# A minibinder for a Sphingobacterium protein, mutation by mutation

The target is a carboxypeptidase-like regulatory domain-containing protein from an unclassified Sphingobacterium.

Target sequence: MITPITKTVGKGLLLFSLMSMSAPVALAQSQIKISGKVSSSTGEPLAGVTVQIKGVKNGTVTDGAGNYQILARDIDVLIFSLVGKEKAEVQVNKKDHINLVLQESSSLIDEVVVVGYGTQKKK

Starting binder sequence: SALEKMKKIMKVMEEMQEQKEIFMEPIEFKLEEGDEEFDVEVHMKNFAKNMASYLEEQLEEILSQ

This is the structural model for those sequences.
């Protein structure tokens, strides 16, 4: 029964697929697992913070302890969003552990329309 | 004035709607990718708690004026 060897052809195709996936990662960009904790300005962990990669449809959400894990490249930018907090953008820059503090977003206190035309920016 | 309070409340509701849309993107992404380790129910509960806390805090601030 030498023909049973032909049943290993499927393994060859799987191995070929794995090699194809590895080659782009090894040559261009490596994804790294980034983890960290998101907290409020008072030090409270923030659950339910949306963590997104800028420009792509990849994202996750922080857990009950404020922890998150996301796969991203070192050139990617992470966007952190939560209701009532100011949105924050953080570059990965080869860091595999990024802790962040979100600041309160309070724009209801004062509505000041202060915009120079920018026609005169002299000192 | 009652009008100013109403404008502030409407702005709070607009903020909550925006945050709902932002929150739904990672949920939909994880479901489309078939990530079964992503516990959608837990995240929906946390979202609801965050929204309730935000609304209560903002209403108290607005209506106490």

All structures and changes in binding described here are predicted, not measured.

## Gln19 to Asn

With Gln19 to Asn introduced, the binder's predicted affinity falls sharply. Gln19, on the binder's first helix, lies against target Leu82 and Val83 and hydrogen-bonds to the Val83 backbone. Asn keeps the amide but is one methylene shorter, so it may not reach. The candidate has no reliable bound model in which to check that.

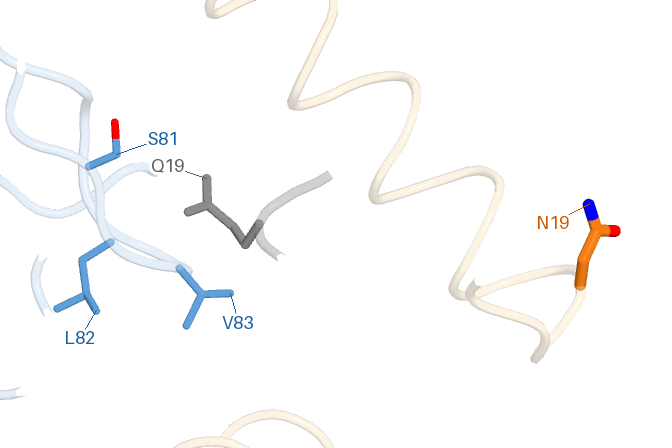
Gln19 to Asn, overlaid on the earlier pose, with the old side chain gray, the new one orange, and target Ser81, Leu82 and Val83 blue. Only one of the repeated predictions is pictured each time, with dashes for its possible hydrogen bonds; the text goes by what most predictions agree on, which may be fewer bonds.

## Pro26 to Asn

The Pro26 to Asn candidate is predicted to bind more strongly, and it becomes the working design. Pro26, in the first helix, rests on target Thr50, Gly59, Thr60 and Val61. Asn touches Gly59 and hydrogen-bonds to target Gln52. Elsewhere, binder Glu18 gains a salt bridge to target Lys87, binder Gln19 a hydrogen bond to Ser81, and binder Phe23 a contact with Thr50. Replacing proline restores a backbone NH, which may let the helix settle better against the target.

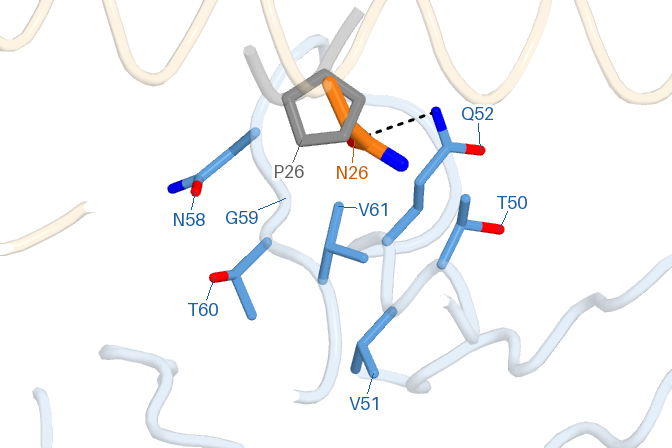
Pro26 to Asn, near target Thr50, Gln52 and Gly59 to Val61.

## Phe23 to Thr

Predicted binding with Phe23 to Thr worsens greatly. The binder's first helix lays this ring across Thr50 and Val61, on two target strands, and with Thr the complex cannot be modelled with confidence. A small, partly polar side chain probably cannot cover the same surface.

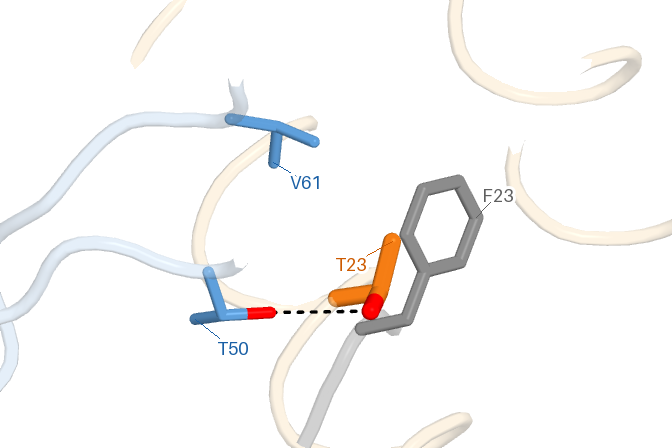
Phe23 to Thr, beside target Thr50 and Val61.

## Tyr54 to Leu

Tyr54 to Leu gives a far looser predicted binder than the working design. From the second helix, Tyr54 contacts the target loop at Val83 and Gly84. The candidate's placement is uncertain, but hydrophobicity alone seems insufficient. A flat ring may fit the exposed backbone around a glycine better than branched Leu does.

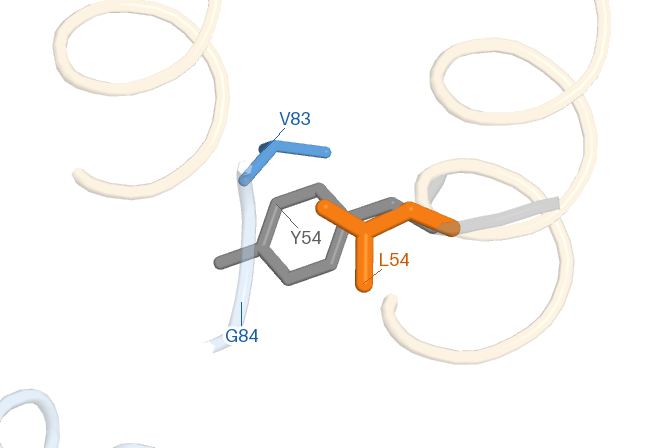
Tyr54 to Leu, overlaid on the earlier pose by target Val83 and Gly84.

## Phe29 to Gln

If Phe29 is changed to Gln, the binder is expected to be a much weaker partner. This first-helix ring lies against Lys57 and Asn58 in another target loop, and the candidate finds no convincing bound position. Although those target residues are polar, their methylenes and backbone offer a packing surface that flexible Gln presumably uses poorly.

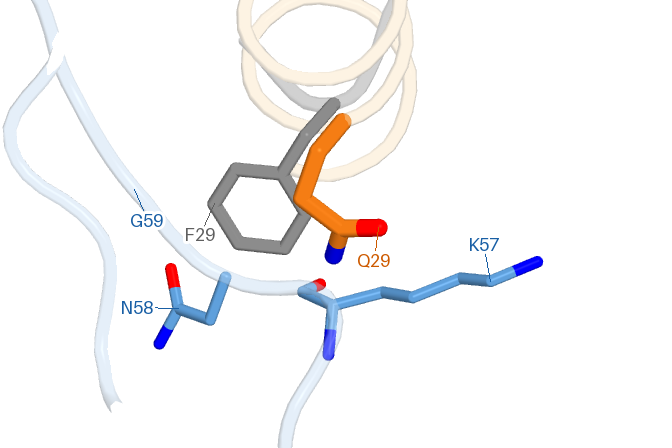
Phe29 to Gln, with target Lys57, Asn58 and Gly59.

## His43 to Ala

The binder with His43 to Ala roughly matches the working design in predicted binding. His43, on the second helix, touches target Val61 and Asp63, whereas Ala makes no lasting contact. Those contacts apparently contribute little, but with nothing gained, His stays.

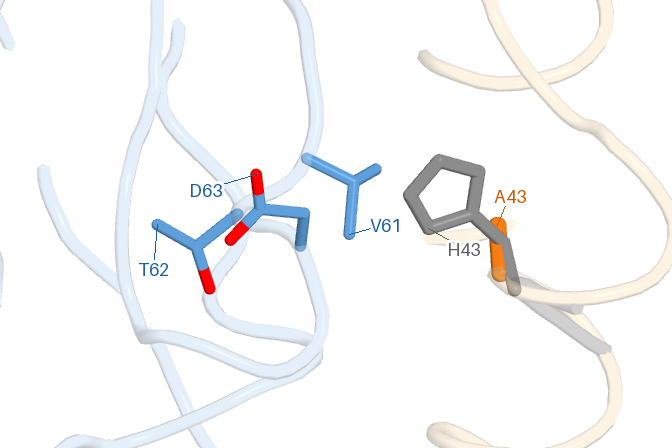
His43 to Ala, near target Val61, Thr62 and Asp63.

## Phe38 to Tyr

With Phe38 to Tyr, computed affinity drops steeply. Phe38 reaches from the binder's connecting loop to target Val61, which binder Phe23 also covers. Tyr adds only a hydroxyl, which might clash or be buried without a partner, though the modelled complex is too uncertain to say.

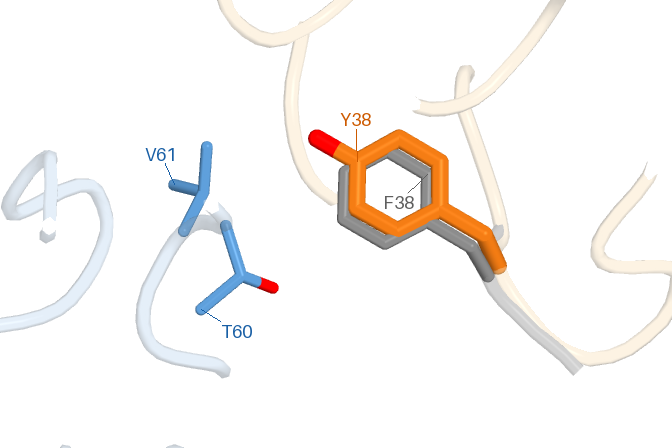
Phe38 to Tyr, overlaid on the earlier pose by target Thr60 and Val61.

## Gln19 to Asp

The Gln19 to Asp candidate is predicted to bind far more weakly. In the working design, Gln19 hydrogen-bonds to target Ser81 and touches Leu82 and Val83. Asp contacts only Val83, with a hydrogen bond to its backbone, and the salt bridge from binder Glu18 to target Lys87 disappears. Shorter reach and the cost of partly burying a charge could both matter.

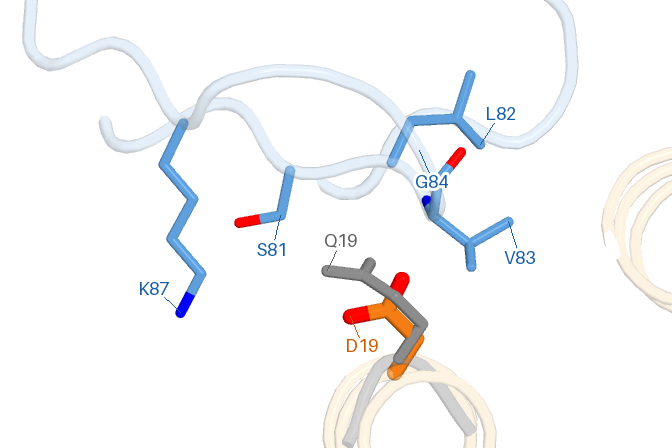
Gln19 to Asp, with target Ser81 to Gly84 and Lys87.

## Phe29 to Trp

Modelled binding with Phe29 to Trp improves, and the mutation joins Asn26 in the working design. Trp keeps the contacts with target Lys57 and Asn58 and extends to Gln52 and Gly59. The broader ring plausibly buries enough surface to outweigh two losses: binder Gln19's hydrogen bond to target Ser81 and binder His43's contact with Asp63.

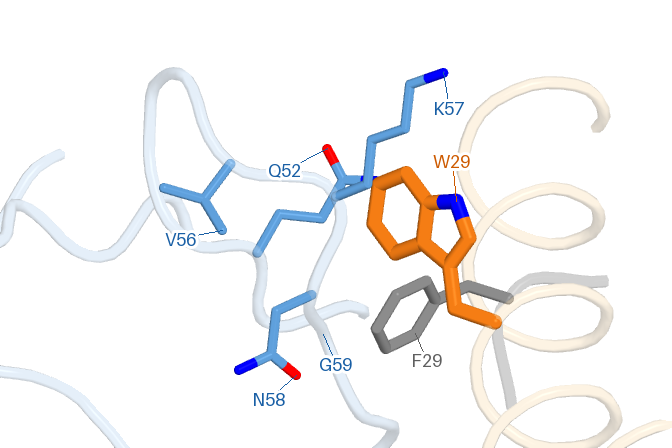
Phe29 to Trp, with target Gln52 and Val56 to Gly59.

## Gln19 to Asp, alongside Trp29

On the Trp29 background, Gln19 to Asp yields a looser predicted binder than the working design, though the penalty is smaller than before. Asp again gives up target Leu82 and bonds to the Val83 backbone, while binder Asn26 gains a hydrogen bond to the backbone of target Val51. New hydrogen bonds do not rescue it, which suggests that Gln's length and packing matter more.

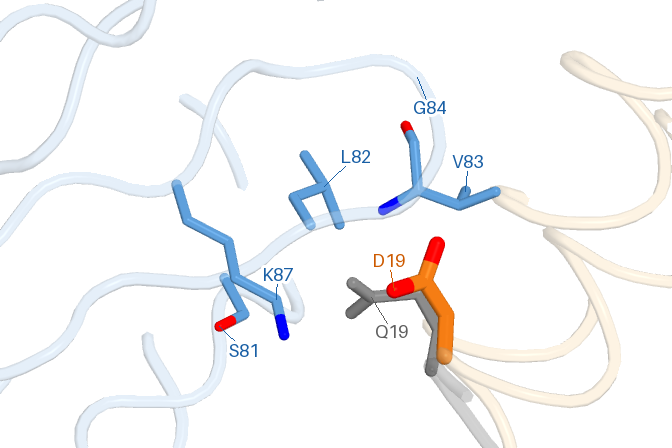
Gln19 to Asp in the Trp29 design, with target Ser81 to Gly84 and Lys87.

## Asn26 to Val

Changing Asn26 to Val is expected to give the target a tighter partner, and Val is carried forward with Trp29. By this stage Asn26 touches target Thr50, Gln52 and Gly59 and hydrogen-bonds to Gln52 and the Thr60 backbone. Val fits against all four without those bonds. The site seems to favor compact nonpolar packing, so Asn's earlier advantage may have come mostly from removing proline.

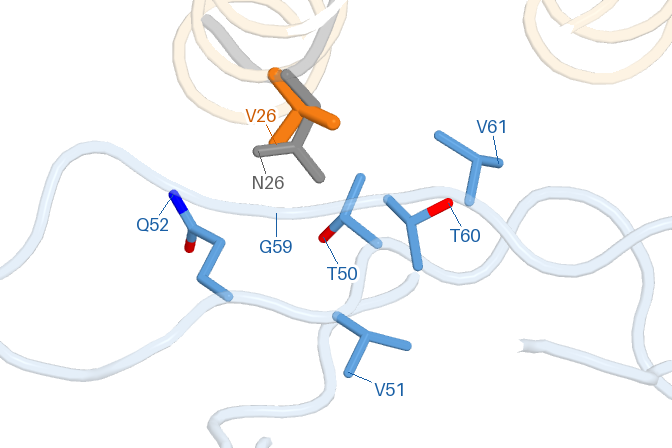
Asn26 to Val, against target Thr50 to Gln52 and Gly59 to Val61.

## Gln58 to Lys

The binder with Gln58 to Lys is predicted to be about level with the working design. Gln58, on the second helix, has no persistent target contact, while Lys reaches target Leu108. Touching that loop residue appears to add little, and Gln is retained.

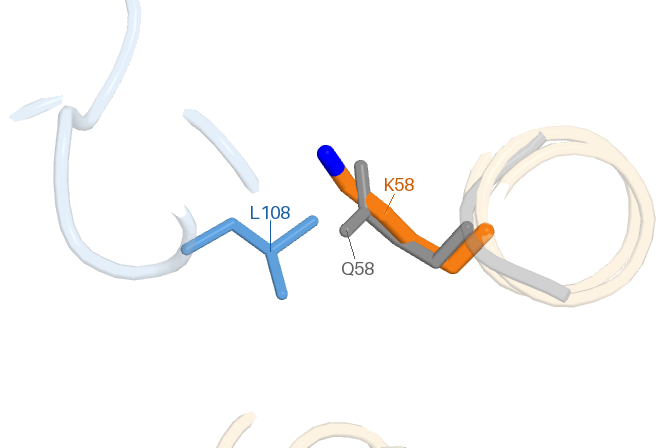
Gln58 to Lys, beside target Leu108.

## Lys49 to Arg

With Lys49 to Arg, predicted affinity holds steady, and the mutation is not kept. Neither side chain engages the target from this second-helix position, and the charge is conserved. Binder Ile22 picks up a contact with target Ser81, to no evident benefit.

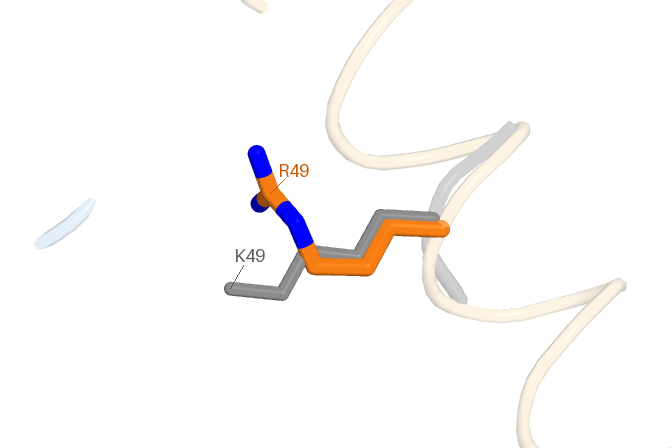
Lys49 to Arg, with no target residue close enough to show.

## Val12 to Ala

The Val12 to Ala candidate is computed to bind much the same. This first-helix position makes no stable target contact with either residue, which probably explains the indifference. Val stays.

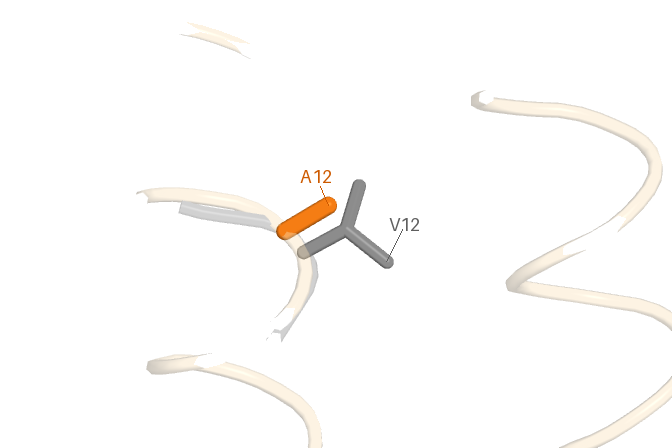
Val12 to Ala, with no target residue near enough to draw.

## Ile22 to His

Predicted binding with Ile22 to His holds. The first-helix side chain leaves target Thr50 to touch and hydrogen-bond with Lys87. Binder Gln19 gains hydrogen bonds to target Ser81 and the Leu82 backbone, while binder Val26 loses Thr50. The polar gains may simply offset the lost packing, and the working design keeps Ile.

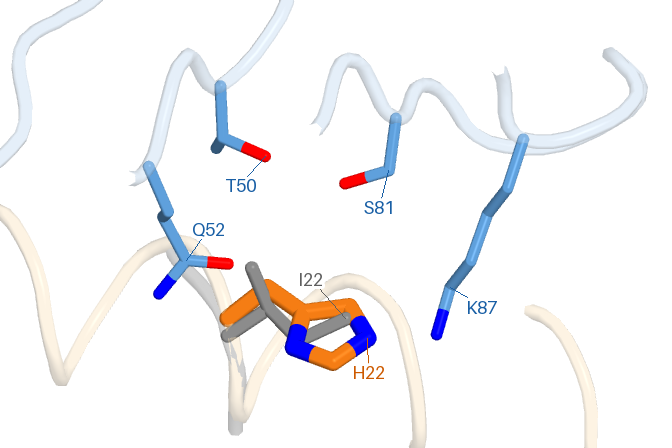
Ile22 to His, among target Thr50, Gln52, Ser81 and Lys87.

## Trp29 to Tyr

Trp29 to Tyr gives a binder predicted to be about as tight as the working design, so Trp remains. Trp here contacts target Gln52, Lys57 and Asn58. Tyr keeps the last two, and binder Glu25 gains a hydrogen bond to Gln52, perhaps compensating for the smaller ring.

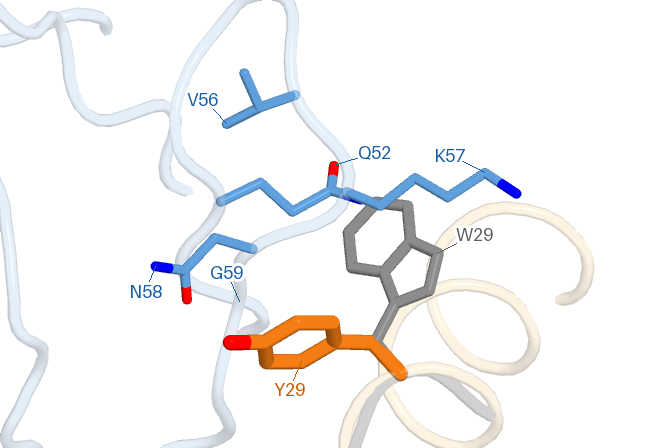
Trp29 to Tyr, with target Gln52 and Val56 to Gly59.

## The final design and what the target favors

The best design carries Pro26 to Val and Phe29 to Trp. It is predicted to bind far better than the starting design, with a confidently modelled interface.

Final binder sequence: SALEKMKKIMKVMEEMQEQKEIFMEVIEWKLEEGDEEFDVEVHMKNFAKNMASYLEEQLEEILSQ

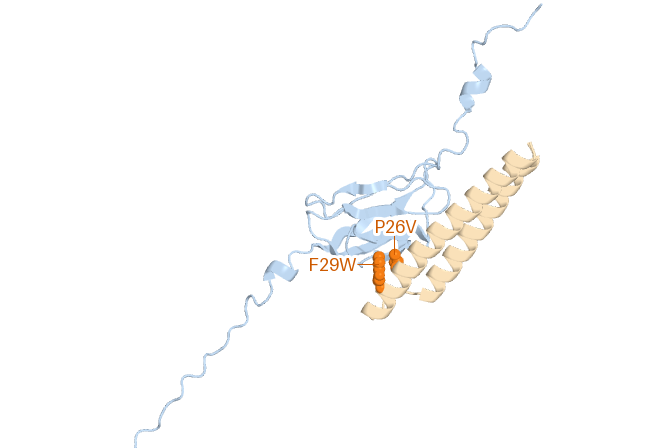
The final complex, with the target pale blue, the binder pale orange, and the mutated Val26 and Trp29 as orange spheres.

The predictions favor a binder that covers the target's strands with nonpolar side chains: Phe23 over Thr50 and Val61, Phe38 on Val61, and a compact Val26 against Thr50, Gln52, Gly59 and Thr60. At the target's Lys57–Asn58 loop, they favor an aromatic at binder position 29, with Trp ahead of Phe and Tyr comparable to Trp. The loop around target Val83 is best served by binder Gln19 and Tyr54. Binder Glu18, Asn50 and Met51 also contact the target, but their importance is untested, while positions 12, 22, 43, 49 and 58 each tolerate the one substitution tried.

The predictions argue against shortening Gln19, replacing the rings at 23, 29 or 54 with smaller nonaromatic side chains, adding a hydroxyl to Phe38, or leaving proline at 26. On this surface, well-fitted packing appears to count for more than additional hydrogen bonds.